# Side chains at the interface of a minibinder and a Treponema DUF2442 protein

The target was a DUF2442 domain-containing protein from Treponema, possibly just one domain of it: MPNTVEYYISKGFDSKAASYFASGRRKPVNVVPQDSFRLIITFDNNEKRLLDMSSYIQKGNVYYILSDKSIFNRCYIDSDGSVCWDKDPNIDSEKDWSNKIDIGADNCYLESKALC

The starting binder was an 89-residue helical miniprotein: MTKEELEKELEKFKKYKRILLKGMGDLSIDEYVEAAEAIFEIIEKLAENAKDAELLKELRSYKKAFASGNVSFQIFESLSDVIEKVINQ

Backbone model:
């Protein structure tokens, strides 16, 4: 059972994050890559949201490999609800986790915007 | 705090950074909240030891971003750099 908004605020979260945790987590169930490093993500409550990955795709971080559109467009959702990519499509990321790039479900929701 | 104590805080930060950036895989809400609380405490300790007003401003801004649920890789990399500056000031 999730706790109250007040509980999560007492832990140091702001009202947006506290409301998310109090209402319950959302898991991605579908992802569709868009132009300009954006993703349309459908969550397990049928909510659709837009995640802009451009701030993630910077030199010197793990996400920079996604600047290759062929890799970016091969996004998928793993069994844990994370949005994922494989660095090398010929390597099984479940056997070699260093091949996997991911963004967790909470981040997908909190960093996305509602489609309107 | 001594330099050795601050270096222990950096190692603790690296542990929780890895946990939070790994994603939702095996993290329950309680595990996420525990890691976030640990990060808040580390930021507070560093702020008490920051001698440069600019470092203090950066720590406060990262604490605010983290409190809004912003756990992007970029935020964690930037915070890592600030922690090392506090250690080496």
């Amino acid at each position: 059972m999730p706790n109250t908004v007040e509980y999560y605020i007492s832990k140091g979260f702001d009202s947006k994050a506290a409301s998310y945790f109090a209402s319950g987590r959302r898991k991605p169930v579908n992802v569709v890559p868009q132009d300009s490093f954006r993703l349309i993500i459908t969550f397990d409550n049928n909510e659709k949201r837009l995640l802009d990955m451009s701030s993630y795709i910077q030199k010197g971080n793990v996400y920079y490999i996604l600047s290759d559109k062929s890799i970016f467009n091969r996004c998928y959702i793993d069994s844990d609800g994370s949005v994922c990519w494989d660095k090398d499509p010929n390597i099984d990321s479940e056997k070699d986790w260093s091949n996997k790039i991911d963004i967790g479900a909470d981040n997908c929701y909190l960093e996305s915007k509602a489609l309107c | 705090m001594t330099k050795e104590e601050l270096e222990k805080e950096l190692e603790k930060f690296k542990k929780y950074k890895r946990i939070l950036l790994k994603g939702m895989g095996d993290l329950s809400i309680d595990e996420y909240v525990e890691a976030a609380e640990a990060i808040f405490e580390i930021i507070e300790k560093l702020a008490e030891n920051a001698k440069d007003a600019e470092l203090l401003k950066e720590l406060r801004s990262y604490k605010k971003a983290f409190a809004s649920g912003n756990v992007s890789f970029q935020i964690f990399e930037s915070l890592s750099d600030v922690i090392e500056k506090v250690i080496n000031q």

The site on the target included a helix carrying Tyr7, Tyr8 and Lys11, followed by a loop from Gly12 to Asp14. It also took in the basic loop from Arg25 to Lys27, a loop at Asp80, and a strand from Lys100 to Ile103 that led into the helix holding Asn107.

Every structure and outcome here was computed, and none was measured. The starting binder had no reliable modelled pose. Each mutant was made from the current lead, the best design up to that point, and compared with it.

## The binder's helices and the target's Phe13 patch

The first mutant changed Phe73 to Arg in the binder's fourth helix, and it came out ahead in the prediction. The complex now had a credible pose, yet Arg73 made no consistent contact with the target, so contacts did not explain the gain. Arg73 was carried forward.

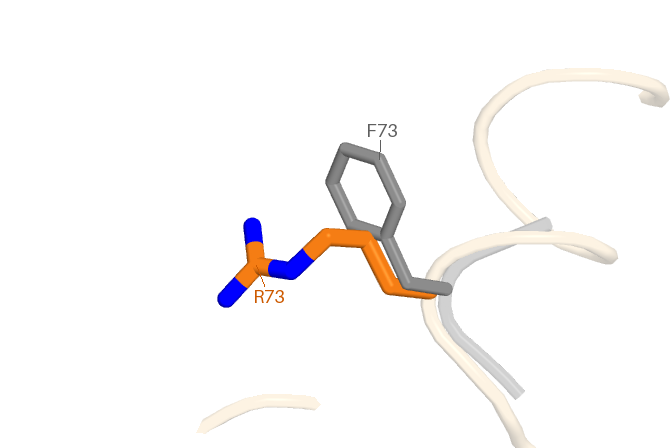
Phe73 to Arg, with the old binder laid onto the new pose and no target residue near enough to draw; close-ups show old side chains in gray, new ones in orange and target residues in blue. Only one of the repeated predictions is pictured each time, with dashes for its possible hydrogen bonds; the text follows the consensus of the predictions, so the two can differ.

With Val33 to Lys, in the second helix, the modelled interaction got much weaker. Valine had nestled against the target's Tyr8, Lys11 and Phe13, whereas the mutant had no dependable pose. A long, charged side chain was probably a poor match for this largely aromatic patch, especially beside another lysine.

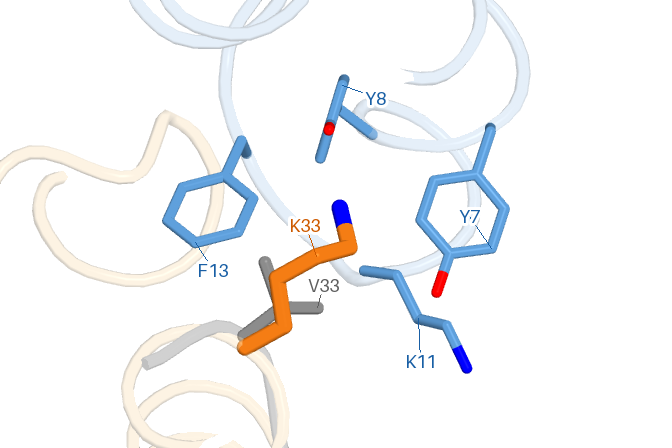
Val33 to Lys, laid onto the earlier design's pose, with target Tyr7, Tyr8, Lys11 and Phe13.

Ala67 to Ile in the third helix, together with Asn70 to Gln in the following loop, came out behind in the prediction. Ala67 had touched the target's Phe13 and made a backbone-to-backbone hydrogen bond with its Asp14, while Asn70 had rested on target Asn107. Both swaps added bulk, and either could have caused the pose to become uncertain.

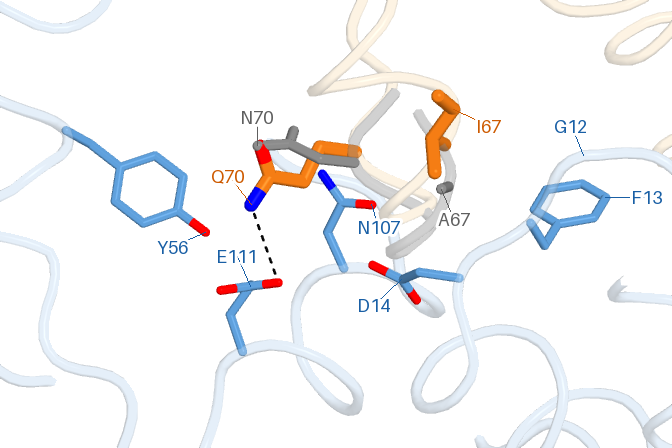
Ala67 to Ile and Asn70 to Gln, with target residues including Phe13, Asp14 and Asn107.

Pairing Val33 to Tyr with Ala67 to Asn left the binder far behind in the prediction. Both original residues had lain against the target's Phe13, and with both enlarged, no convincing pose remained. Crowding around that ring was a plausible cause, though the blame could not be divided.

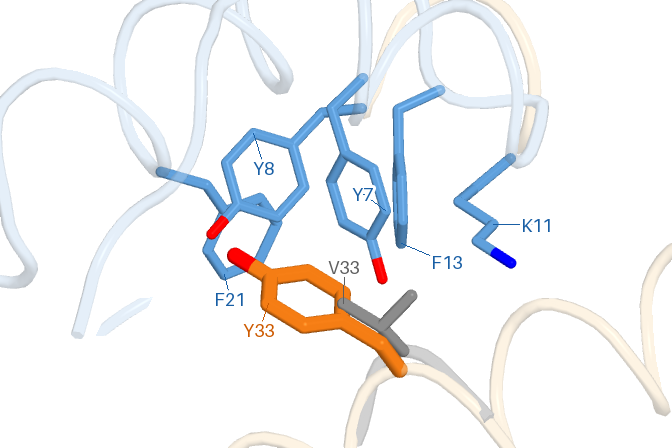
Val33 to Tyr, laid onto the earlier design's pose, with target Tyr7, Tyr8, Lys11, Phe13 and Phe21.

## The loop at binder positions 24 and 25, and the second helix

Met24 to Phe, in the loop before the second helix, left the modelled interaction about the same. Methionine had leaned on the target's Asp106, and the ring leaned on its Gly104 instead. One modest contact seemed to have replaced another, and the current lead kept Met24.

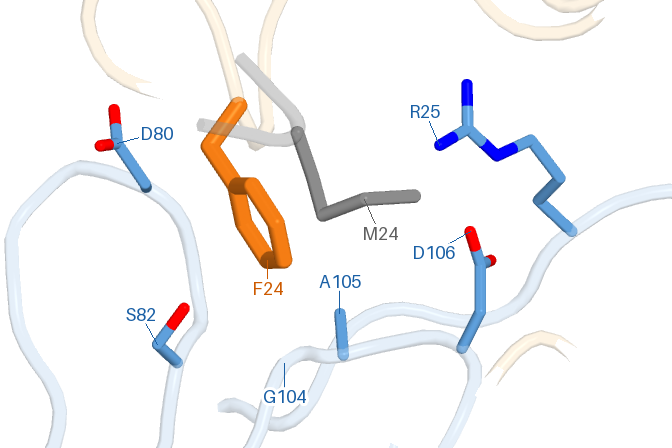
Met24 to Phe, with target residues including Gly104, Ala105 and Asp106.

The modelled interaction got weaker when Glu37 to Asp was tried in the second helix. Glutamate had lain along the target's Lys11 and formed a salt bridge with it, but the mutant could not be placed reliably. Aspartate offered the same charge on a side chain one carbon shorter, which suggested that reach mattered here.

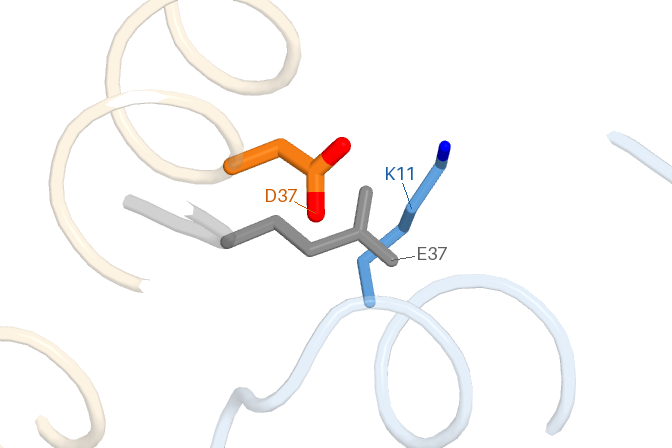
Glu37 to Asp, with target Lys11.

The next mutant combined Gly25 to Ser in the loop with Leu56 to Lys in the third helix, and it came out ahead in the prediction. Glycine had only grazed the target's Asp80. Serine, with a hydroxyl to offer, hydrogen-bonded to target Lys27 and the backbone of Ser79, while the binder's Met24 settled against target Arg25 and Lys27. Position 56 had no lasting contact before or after. The loop was the likelier source of the gain, though neither swap was tested alone, and both joined the current lead.

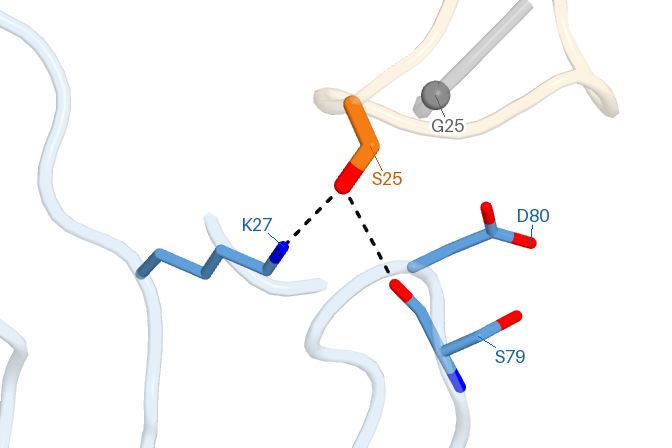
Gly25 to Ser, with target Lys27, Ser79 and Asp80.

Val33 to Leu made the modelled interaction much weaker. In the current lead, valine fitted among the target's Tyr7, Tyr8, Lys11 and Phe13, and with leucine the pose was no longer trustworthy. Being hydrophobic was apparently not enough. Leucine, lysine and tyrosine were all larger than valine, which pointed to a tight space suited to its compact, branched shape.

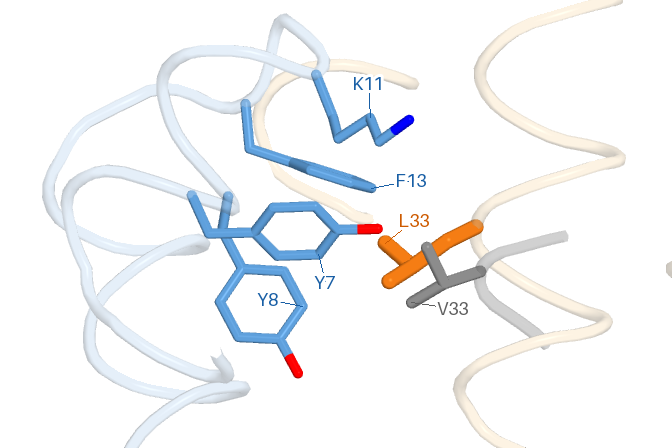
Val33 to Leu, with target Tyr7, Tyr8, Lys11 and Phe13.

## Contacts around the target's first helix and its Ile101 strand

Phe40 to Val in the second helix and Gln74 to Ile in the fourth together came out far behind in the prediction. Phe40 had covered the target's Lys11, Gly12 and Phe13. Gln74 had pressed against target Val62 and Ile101 and hydrogen-bonded to the backbone of Lys100. The mutant, which had no settled pose, gave up both a broad ring and a hydrogen-bonding amide, and either loss might have been enough.

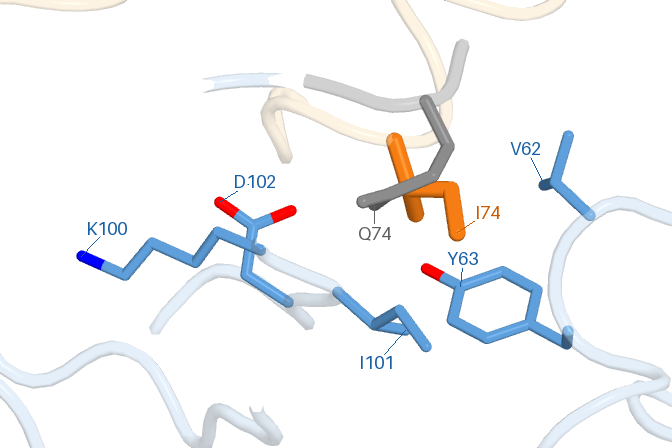
Gln74 to Ile, with target Val62, Tyr63, Lys100, Ile101 and Asp102.

A mutant with Ile29 to Glu and Glu37 to Tyr, both in the second helix, had a weaker modelled interaction. Isoleucine had touched the target's Tyr8, Phe21 and Arg25, whereas glutamate kept only Tyr8 and added a hydrogen bond to it. Tyr37 still lay on target Lys11 but, being uncharged, could not form the salt bridge. The binder's Glu34 paired with that lysine instead, and its Tyr32 lost contact with target Phe13. Losing the bridge from position 37 would fit the aspartate result, though this mutant did not isolate it.

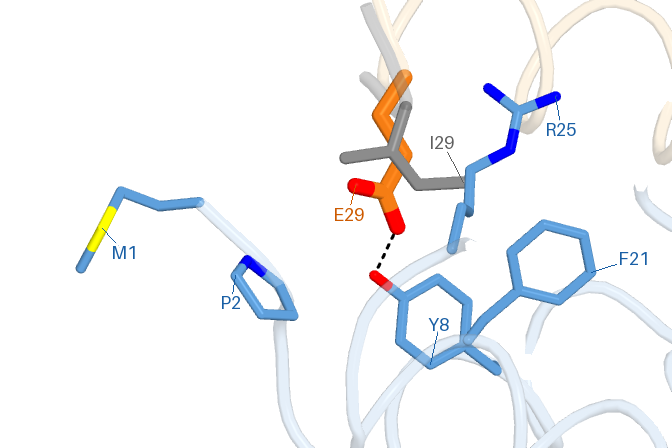
Ile29 to Glu, with target residues including Tyr8, Phe21 and Arg25.

Ala67 to Ile returned, this time with Asn70 to Asp, and the pair fell behind in the prediction. Isoleucine kept the backbone bond to the target's Asp14 and added packing against Gly12, Phe13 and Asp14. Asp70 touched target Asn107 as asparagine had, and the binder's Ser68 gained a hydrogen bond to target Asp14. However, the binder's Glu37 stopped packing on target Lys11. The extra bulk may have bought local contact at the expense of the fit nearby, or the new charge may have been unwelcome.

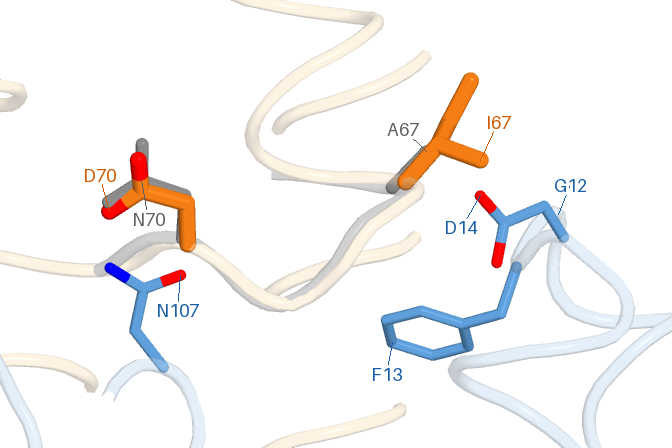
Ala67 to Ile and Asn70 to Asp, with target Gly12, Phe13, Asp14 and Asn107.

The modelled interaction got stronger with Glu34 to Asp in the second helix and Glu77 to Ser in the fourth. Neither glutamate had held a steady contact in the current lead. Asp34 formed a salt bridge with the target's Lys11, Ser77 stayed unengaged, and the backbone of the binder's Ser25 gained a hydrogen bond to target Asp80. The shorter acid may have placed its charge better, in contrast to position 37, although Ser77 could also have contributed. Both swaps were kept.

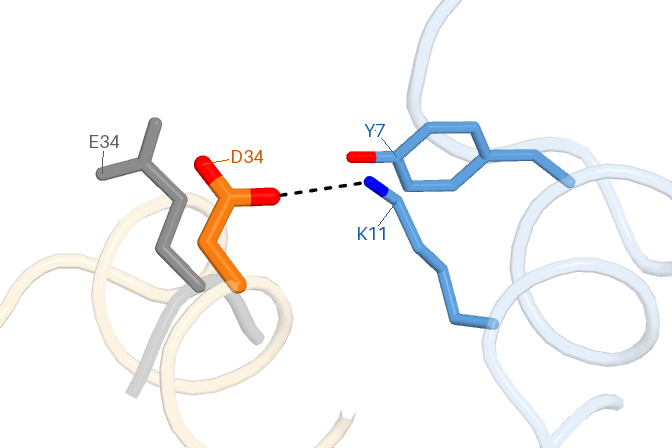
Glu34 to Asp, with target Tyr7 and Lys11.

## The target's Arg25 loop and the binder's third helix and adjoining loop

Met24 to Phe and Ile29 to Glu, each seen earlier, were then combined and came out ahead in the prediction. Where methionine had touched only the target's Arg25, Phe24 spread across Arg25, Arg26, Lys27 and Ala105 and made a backbone-to-backbone bond with Asp80. Glu29 again traded wider packing for a hydrogen bond to target Tyr8.

Elsewhere, the binder's Tyr32 shifted from target Phe13 to Arg25, and its Ser25 lost the backbone bond to Asp80. Binder Val71 and Ser72 engaged target Gly104 and Asp102, respectively. A flat ring can lie well along the carbon chains of arginine and lysine, but Phe24 alone had made no real difference earlier, so any benefit probably depended on the surrounding swaps. Both entered the current lead.

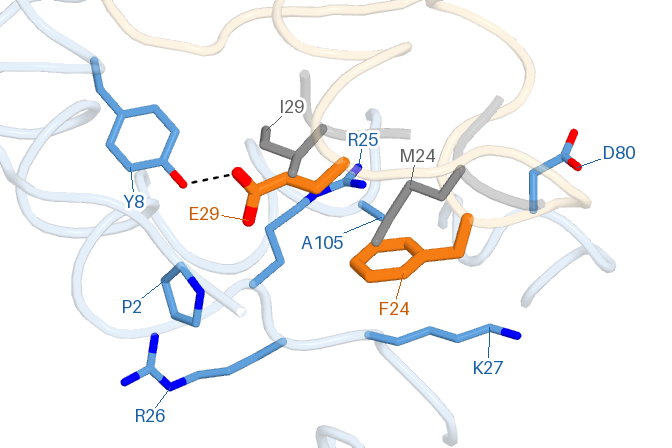
Met24 to Phe and Ile29 to Glu, with target residues including Tyr8, Arg25, Arg26, Lys27, Asp80 and Ala105.

Lys12 to Glu in the binder's first helix, along with Asn70 to Asp, made the modelled interaction much weaker. Position 12 had no regular target contact in either form. Asn70 had been hydrogen-bonded to the target's Asn107, whereas Asp70 lost that contact and sat near the like charge of target Glu111. The binder's Val71 and Ser72 lost their holds too, and new contacts from its Leu27 and Glu29 to target Arg25 did not appear to compensate. Repulsion was a reasonable suspect, though Asp70 was never tried alone.

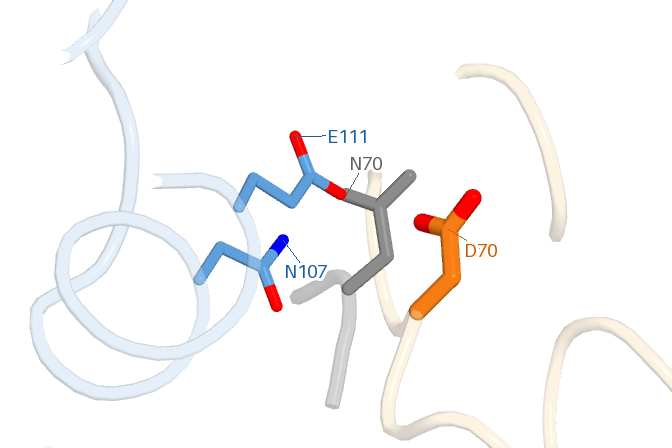
Asn70 to Asp, with target Asn107 and Glu111.

Phe24 to Ile plus Ser68 to Ala, in the third helix, landed far behind in the prediction. Isoleucine still touched the target's Arg25 and Lys27 but lost Arg26, Ala105 and the backbone bond to Asp80. The binder's Val71 and Arg73 also lost hydrogen bonds to the backbone of target Gly104 and Trp97, respectively. Position 68 only brushed target Asp14, Ala17 and Leu110 either way, so the missing ring seemed the likelier cause.

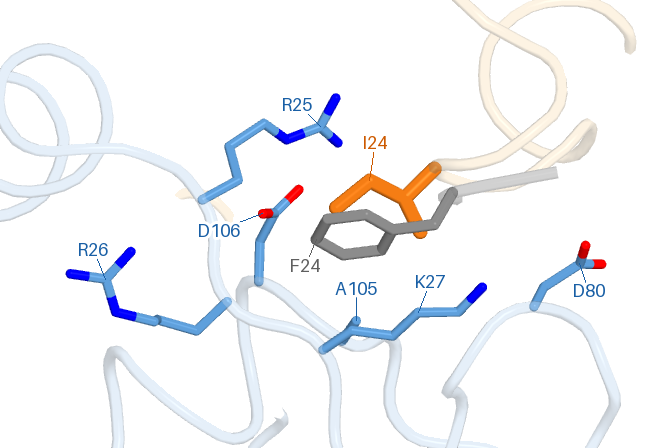
Phe24 to Ile, with target residues including Arg25, Arg26, Lys27, Asp80 and Ala105.

With Phe66 to Leu in the third helix and Asp81 to Lys in the fourth, the modelled interaction got stronger. Position 66 skimmed the target's Phe13 both before and after, and position 81 made no persistent contact, so the interface offered no clear explanation. Both swaps were retained.

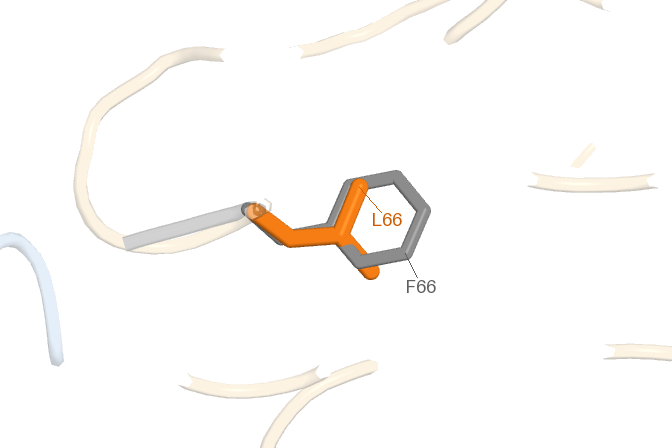
Phe66 to Leu, with no target residue near enough to draw.

## What this target wants from a binder

That mutant was the best design overall, far ahead of the start in the prediction and with a confidently modelled interface: MTKEELEKELEKFKKYKRILLKGFSDLSEDEYVDAAEAIFEIIEKLAENAKDAELKKELRSYKKALASGNVSRQIFSSLSKVIEKVINQ

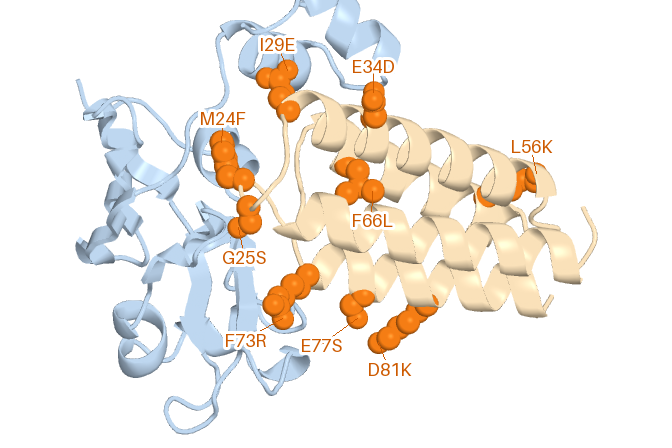
The whole final complex, with the target in pale blue, the binder in pale orange and side chains that differ from the start as orange spheres.

Along the binder's second helix, the predictions favored compact Val33 against the target's Tyr8, Lys11 and Phe13, with Ala36 and the broad ring of Phe40 also covering Phe13. They favored two acids facing target Lys11, a short Asp34 and a longer Glu37. Nearby, the binder's Glu29 hydrogen-bonded to target Tyr8, and its Tyr32 lay on target Phe21 and Arg25.

Against the target's basic loop, the favored design placed aromatic Phe24, with small, polar Ser25 beside it bonding to target Asp80. It kept a small Ala67 at target Phe13 and Asp14, and a neutral Asn70 amide at target Asn107. The binder's Val71 bonded through its backbone to target Gly104, and its Ser72 rested on Asp102. Its long, polar Arg73 and Gln74 finished with both packing and hydrogen bonds, the arginine at target Trp97 and Asp102 despite the like charge of Lys100, and the glutamine around target Tyr63, Ile101 and Asp102.

The predictions argued most directly against enlarging binder position 33 or shortening the acid at 37. With less certainty, because those swaps came in pairs, they also disfavored bulk at 67, an acid at 70, and the loss of the Gln74 amide or of the rings at 24 and 40.